# Editing a nanobody against a Bacillus PemK/MazF toxin

The target was a Bacillus toxin of the PemK/MazF family, the RNA-cleaving members of type II toxin-antitoxin systems.

Target sequence: MAKFNQNRSFFRGEVYFVNFPREPKLGKESSRIMEGPHRAVVLFDSTFPRKTVVVLPITSLYSDKNTTKDTISSDVILKRLEYTNLNGNDAIYNNTITRDSFIKVDQIRSVSRNYLERHVGKILEKDMVKVDLQLINVLSLQETIEEIIEQRVEERLLEIVEQQEIENNQD

Starting nanobody: QVQLAESGGGLVQPGGSLRLSCSASGGTSGIGIMGWYRQAPGKQRELVASINLFDDGSTNYADSVKGRFTISRDNVEKRVYLEMNNLKPEDTAVYYCNALSDSGDYWGQGTQVTVSS

Structure prediction before any mutation:
Amino acid sequence: MAKFNQNRSFFRGEVYFVNFPREPKLGKESSRIMEGPHRAVVLFDSTFPRKTVVVLPITSLYSDKNTTKDTISSDVILKRLEYTNLNGNDAIYNNTITRDSFIKVDQIRSVSRNYLERHVGKILEKDMVKVDLQLINVLSLQETIEEIIEQRVEERLLEIVEQQEIENNQD
Amino acid sequence: QVQLAESGGGLVQPGGSLRLSCSASGGTSGIGIMGWYRQAPGKQRELVASINLFDDGSTNYADSVKGRFTISRDNVEKRVYLEMNNLKPEDTAVYYCNALSDSGDYWGQGTQVTVSS
Repeated sequence: MAKFNQNRSFFRGEVYFVNFPREPKLGKESSRIMEGPHRAVVLFDSTFPRKTVVVLPITSLYSDKNTTKDTISSDVILKRLEYTNLNGNDAIYNNTITRDSFIKVDQIRSVSRNYLERHVGKILEKDMVKVDLQLINVLSLQETIEEIIEQRVEERLLEIVEQQEIENNQD
Repeated sequence: QVQLAESGGGLVQPGGSLRLSCSASGGTSGIGIMGWYRQAPGKQRELVASINLFDDGSTNYADSVKGRFTISRDNVEKRVYLEMNNLKPEDTAVYYCNALSDSGDYWGQGTQVTVSS
């Protein structure tokens, strides 16, 4: 398998094949960690100053026996029909997935950039918004975001009052 | 292990036609896209045509081959065909069958197509 140059250009939302390392088994239970070759979406641009990349794995909705896999609420469903027959600048999304699939947002991984194999396509912006919302959920960021929003609103209100006072004093 | 068998290459005069065939065997149930790439000496491998095997047969073609090449499929046997018409010297290359599955990217050994008078 040819390795790709770690200096390649890539952008958030692009999809590559990644061959995830096999995890050691502990006891009789499966770890349920995605192993082996899978599509994965990258979460930051190649300009980010690291030799690694953070990715989310993608898997089809169907097993090898064509039965539907179980999903959880943090999974982001990708519909095949939205990823085909697009024209012009949107052709980059075509064939990102070959059938209905989902992004496993809970299995966020950091890998070497050398693990990015073939570029496959790109995730639609509307689906990346769903990914962002599920990252907030999976990482338990809701309270922190609420606090930041409350602080920013308070700061903005003070700015408005100060600007009004400046205008009133400029006779 | 997925294996790809290609056939149909050869030498043809400009304006002529060829038909390439590629079949997949082994664990083929997850193969969703098949198609053809080509590589001329000193150039990078480029997409020629591809077709989706899980839906209504949606296709992609390189601009340089639109209207001249047609990709088609046989859903039962995971087999694709490339009909190449009005061939030009610029089409001379090694043509590689490609199969893209949920878990992997598979390539044939390539077949030479030469367009020369």

Residues are numbered sequentially along each chain, without an antibody scheme. All structures and binding effects here were predicted by computation, not measured at the bench.

The site combined strand residues (Phe17, Arg39, Ser60), loop residues (Asn95, Thr98, Arg99, Arg118) and the helical Arg80. The nanobody's CDR2 lay against target Arg80, Thr98 and Arg99, while CDR3 stretched from Arg99 to Arg118. Each variant was compared with the parent sequence, the best design up to that point.

## F54W

F54W, in CDR2, scored far above the starting nanobody. Tryptophan rested against target Thr98 and Arg99 as phenylalanine had, and its broader ring probably covered them better. Elsewhere, binder Ser50 gained a hydrogen bond to target Asn95, and binder Asn60 to Thr84 and Asn94. Binder Asp102 lost its bond to target Ser60, and Asp105 left target Phe17. This variant became the parent sequence.

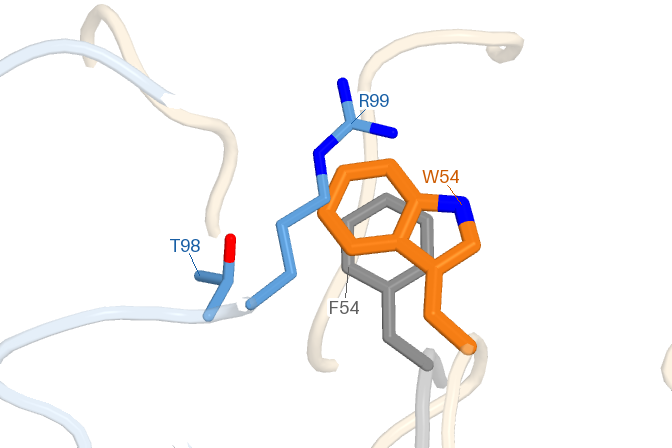
F54W beside target Thr98 and Arg99, with the old side chain gray, the new one orange and the target blue. These views use one predicted model apiece and draw its polar contacts as dashes; the description keeps to bonds found in a majority of the models.

## S58Q, L100T, D102W and G104F

S58Q in CDR2, with L100T, D102W and G104F in CDR3, scored far below the parent sequence. The model could not place the variant reliably. Binder Ser58 had hydrogen-bonded to target Arg80, Leu100 had leaned on Phe17 and Thr98, and Gly104 had grazed Phe17. Binder Asp102 had formed salt bridges with target Arg39 and Arg99, so losing its charge was a plausible cause, though not an isolated one.

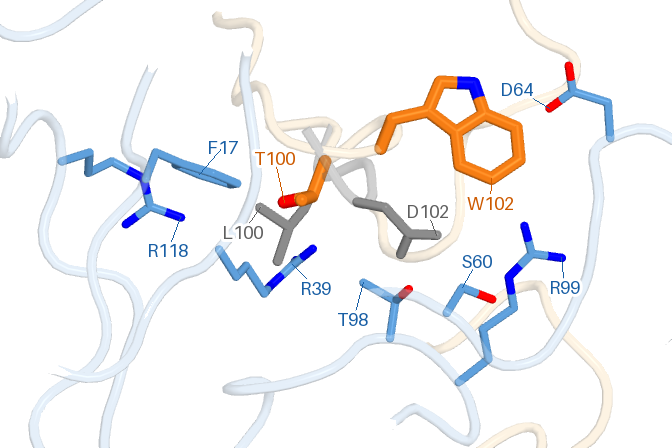
D102W and L100T laid onto the earlier pose, near target Phe17, Arg39, Thr98 and Arg99.

## L100F and D105G

With L100F and D105G in CDR3, the nanobody was far less likely to bind, by the model. No dependable pose emerged. Glycine could not replace binder Asp105's salt bridge to target Arg118, and phenylalanine may have crowded the space by target Phe17 and Thr98.

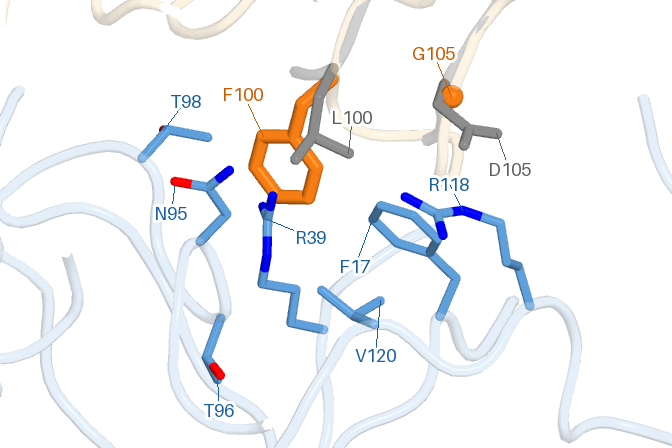
L100F and D105G on the earlier pose, with target Phe17, Thr98 and Arg118.

## T59H and D105F

T59H in CDR2 and D105F in CDR3 together scored far below the parent sequence. The nanobody docked differently. Binder position 59 went from brushing target Thr84 and Asn85 to brushing Ile72 and Ser73, while Phe105 lay against Ile136, Gln142 and Glu146. Losing the salt bridge to target Arg118 may have released the original pose.

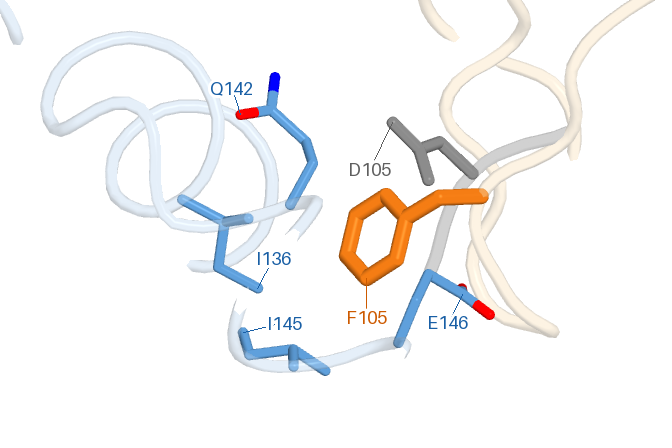
D105F among target Ile136, Gln142, Ile145 and Glu146, with the old binder laid onto the new pose.

## D56Y

D56Y alone, in CDR2, left the nanobody far less likely to bind, by the model. Its placement became uncertain. Binder Asp56 had made no lasting contact with the target, so the contacts did not explain the drop.

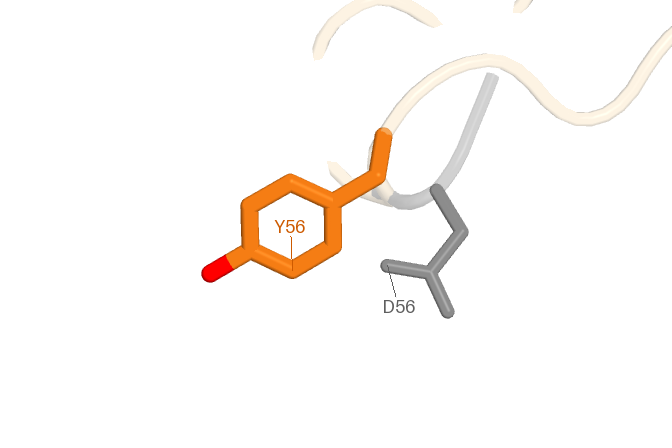
D56Y on the earlier pose, with no target residue near enough to draw.

## L100F and S103G

The CDR3 pair L100F and S103G scored well below the parent sequence, a large drop. The complex had no trustworthy arrangement. Glycine removed the serine side chain that had lain by target Pro37. Both variants with binder Phe100 had now fared badly, hinting at a poor fit beside target Phe17, but each carried another edit.

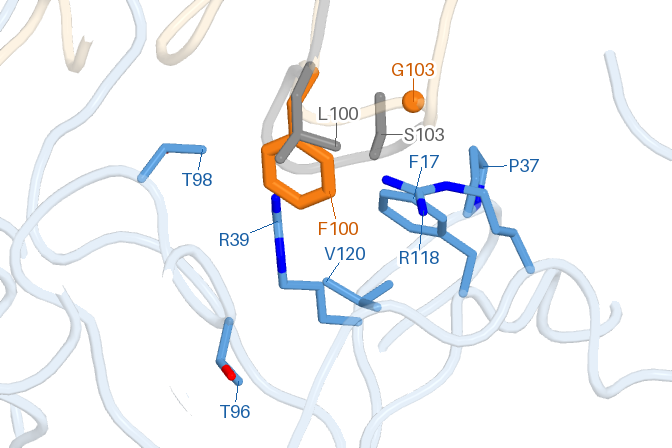
L100F and S103G on the earlier pose, near target Phe17, Pro37 and Thr98.

## D105E

By the model, D105E in CDR3 made binding far less likely. No clear pose was found. Glutamate kept the charge that had paired with target Arg118 and added only a methylene, so the lost pose had no obvious chemical explanation.

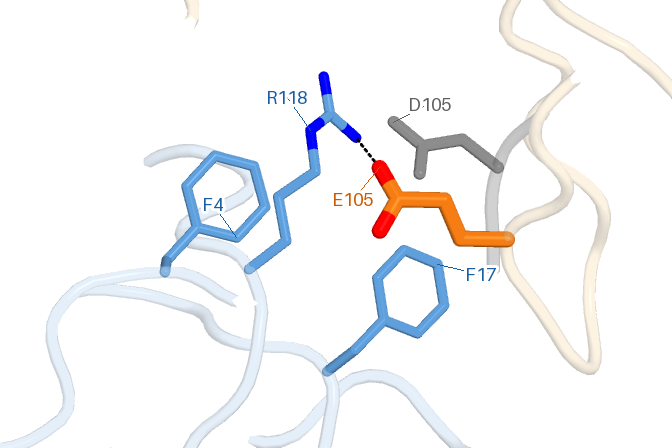
D105E with target Phe4, Phe17 and Arg118.

## G32Y and D102F

G32Y in CDR1, combined with D102F in CDR3, scored far below the parent sequence. The model settled on no firm pose. Binder Gly32 had only skimmed target Thr98, whereas Asp102 had hydrogen-bonded to it and paired with Arg39 and Arg99. A phenyl ring could supply neither interaction, although the added tyrosine may also have mattered.

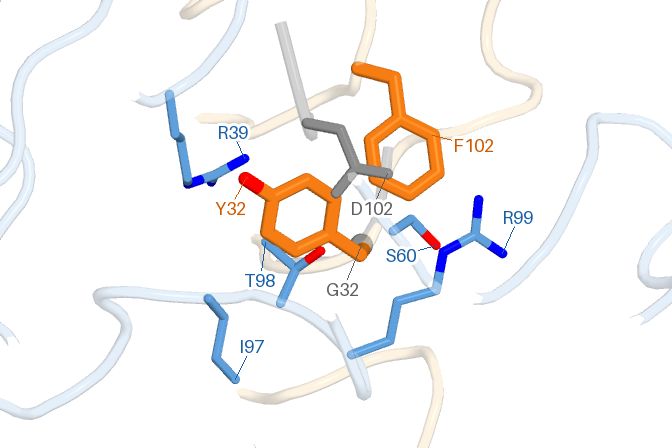
D102F and G32Y on the earlier pose, beside target Arg39, Thr98 and Arg99.

## S101G and G104R

S101G and G104R, both in CDR3, scored plainly above the parent sequence. Their own contacts hardly changed: binder Gly101 kept the backbone hydrogen bond to target Arg39, and Arg104 only grazed Phe17. However, binder Asp102 recovered its bond to target Ser60, and Asp105 returned to Phe17. Moving the flexible glycine along the loop may have seated it better. Both edits passed into the new parent sequence.

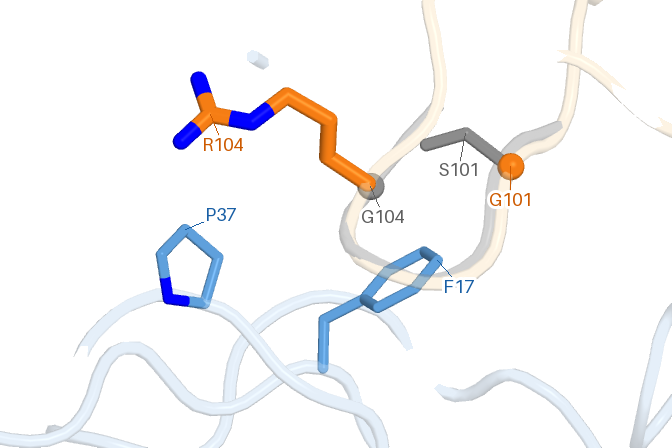
S101G and G104R near target Phe17 and Pro37.

## S103D and D105E

Adding S103D and D105E to CDR3 gave a variant that scored about level with the parent sequence. Binder position 103 traded contact and a backbone-directed hydrogen bond at target Pro37 for contact with His38, and Asp102 nestled against target Ser60. Binder Glu105 kept both the Arg118 salt bridge and the Phe17 contact, so its tolerance seemed to depend on the surrounding loop. Neither edit was retained here.

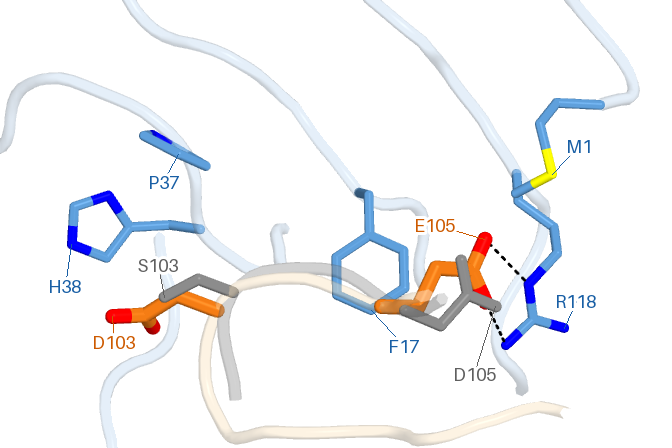
S103D and D105E with target Phe17, Pro37, His38 and Arg118.

## D56Y with the edited CDR3

On this parent sequence, D56Y left the nanobody about as likely to bind, by the model. The tyrosine lay on target Leu81 and hydrogen-bonded to Asn85, where aspartate had no stable partner. These contacts brought no clear benefit, and the edit was not kept, but its earlier cost had vanished.

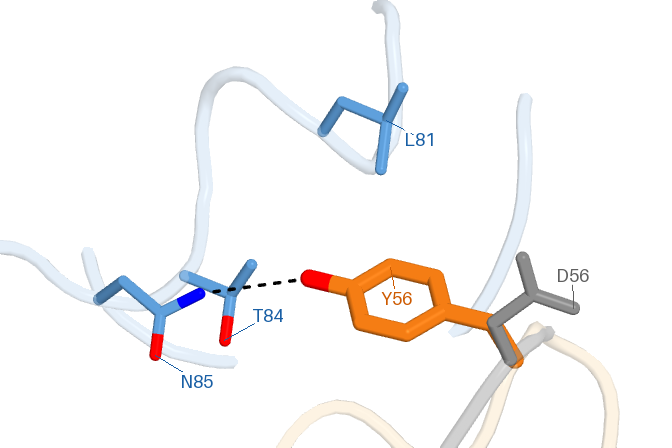
D56Y beside target Leu81, Thr84 and Asn85.

## S50A and W54E

The CDR2 edits S50A and W54E scored far below the parent sequence. The docking became unreliable. Alanine lacked the hydroxyl that had bonded to target Asn95, and glutamate removed the ring covering Thr98 and Arg99. An acid near an arginine did not rescue the pair, perhaps because this spot needed a broad surface.

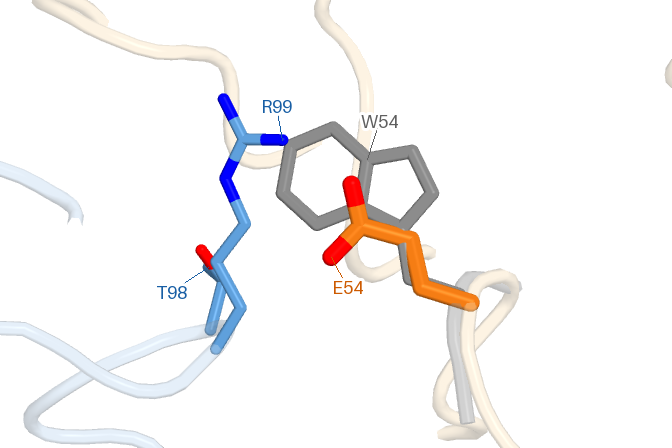
W54E on the earlier pose, next to target Thr98 and Arg99.

## S58N

S58N, in CDR2, was far less likely to bind than the parent sequence, by the model. Asparagine still touched target Thr84 but lost serine's hydrogen bond to Arg80. The short hydroxyl probably suited that geometry better than an amide, consistent with the poor variant containing S58Q.

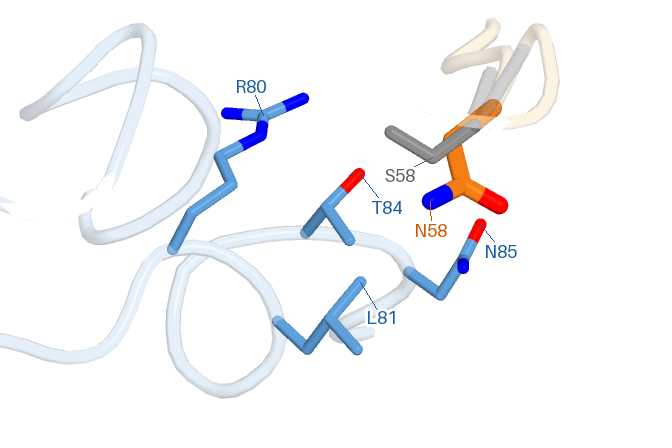
S58N among target Arg80, Leu81, Thr84 and Asn85.

## D56Y, L100Q, S103D and D105E

D56Y in CDR2, together with L100Q, S103D and D105E in CDR3, scored plainly above the parent sequence. Binder Gln100 exchanged leucine's contacts with target Phe17 and Thr98 for a hydrogen bond to Arg39. Binder Asp103 met target His38, Glu105 held Phe17 and Arg118, and Tyr56 found no consistent partner.

Elsewhere, binder Ser58 gained a bond to target Thr84, while Asp102 and Arg104 settled against target Ser60 and Pro37, respectively. Binder Asn60 lost bonds to target Thr84, Asn85 and Asn95. L100Q was a tempting explanation because the other edits had been neutral on this parent sequence, but it was never tested alone. All four were carried forward.

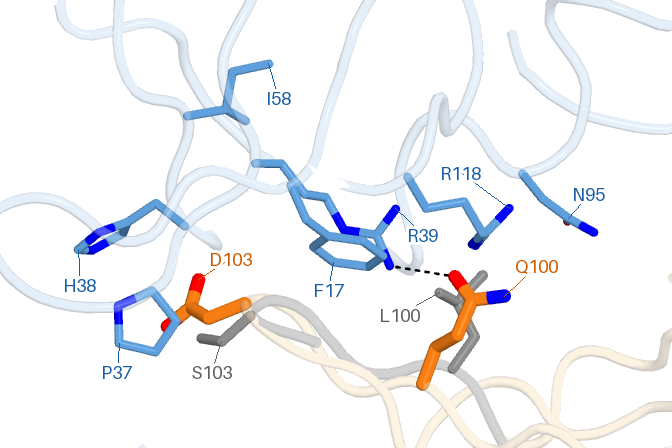
L100Q and S103D near target Phe17, Pro37, His38 and Arg39.

## W54F, G101S, D103S and R104G

Restoring starting residues through W54F, G101S, D103S and R104G made binding far less likely, by the model. Binder Phe54 still touched target Thr98 and Arg99, and Ser101 kept the backbone bond to Arg39. Binder position 103 shifted from target His38 to Pro37, and 104 withdrew from Pro37 to skim Phe17. These modest changes explained little, though the drop agreed with the earlier gains from F54W and the S101G/G104R pair.

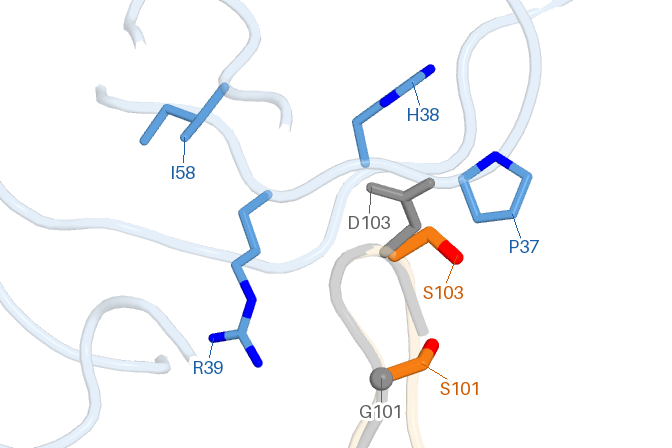
D103S and G101S with target Pro37, His38, Arg39 and Ile58.

## I33D, S50K, D55G and D102Y

I33D, S50K, D55G and D102Y, spread across the three CDRs, scored far below the parent sequence. No convincing pose remained. Binder Ile33 had rested on target Asn95 and Thr98, and Ser50 had bonded to Asn95. Binder Asp55 and Asp102 had formed salt bridges with target Arg80 and Arg99, respectively. With so much changed, no single edit could be blamed.

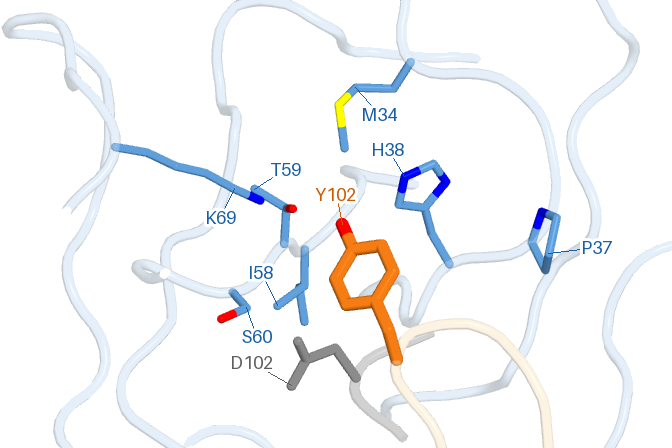
D102Y on the earlier pose, among target Pro37, His38, Ile58 and Ser60.

## The best design and what the target favored

The best design carried F54W, D56Y, L100Q, S101G, S103D, G104R and D105E. It scored far above the start, and its interface was predicted with confidence.

Final nanobody: QVQLAESGGGLVQPGGSLRLSCSASGGTSGIGIMGWYRQAPGKQRELVASINLWDYGSTNYADSVKGRFTISRDNVEKRVYLEMNNLKPEDTAVYYCNAQGDDREYWGQGTQVTVSS

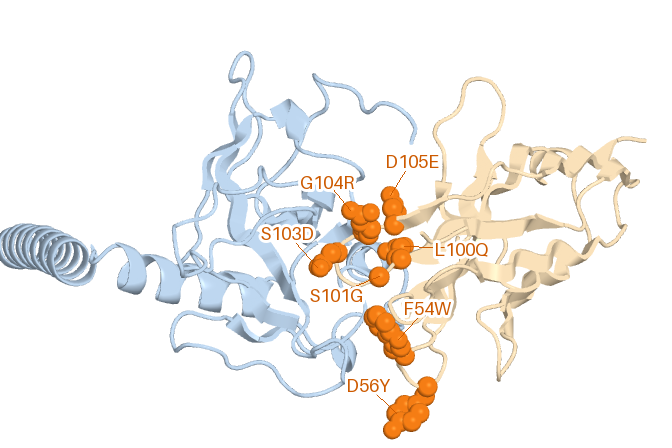
The whole final complex, with the target pale blue, the binder pale orange and side chains differing from the start as orange spheres.

The predictions favored acids facing the target's arginines: binder Asp55 at Arg80, Asp102 at Arg99, and aspartate or, in the edited loop, glutamate at 105 against Arg118. The clearest single-edit evidence supported binder Trp54 over target Thr98 and Arg99, and a small hydroxyl at binder 58 beside Arg80. In CDR3, Gly101 and Arg104 were favored as a pair, and the best design placed a polar Gln100 at target Arg39. Binder Ile33 and Ser50 at target Asn95 also seemed worth preserving.

The predictions disfavored an amide at binder 58 and, though only in combinations, aromatics at 100 or 102 and loss of the acid at 105. Tyr56 and Glu105 were tolerated only after CDR3 had changed, so a preference seen on one parent sequence did not always carry over to the next.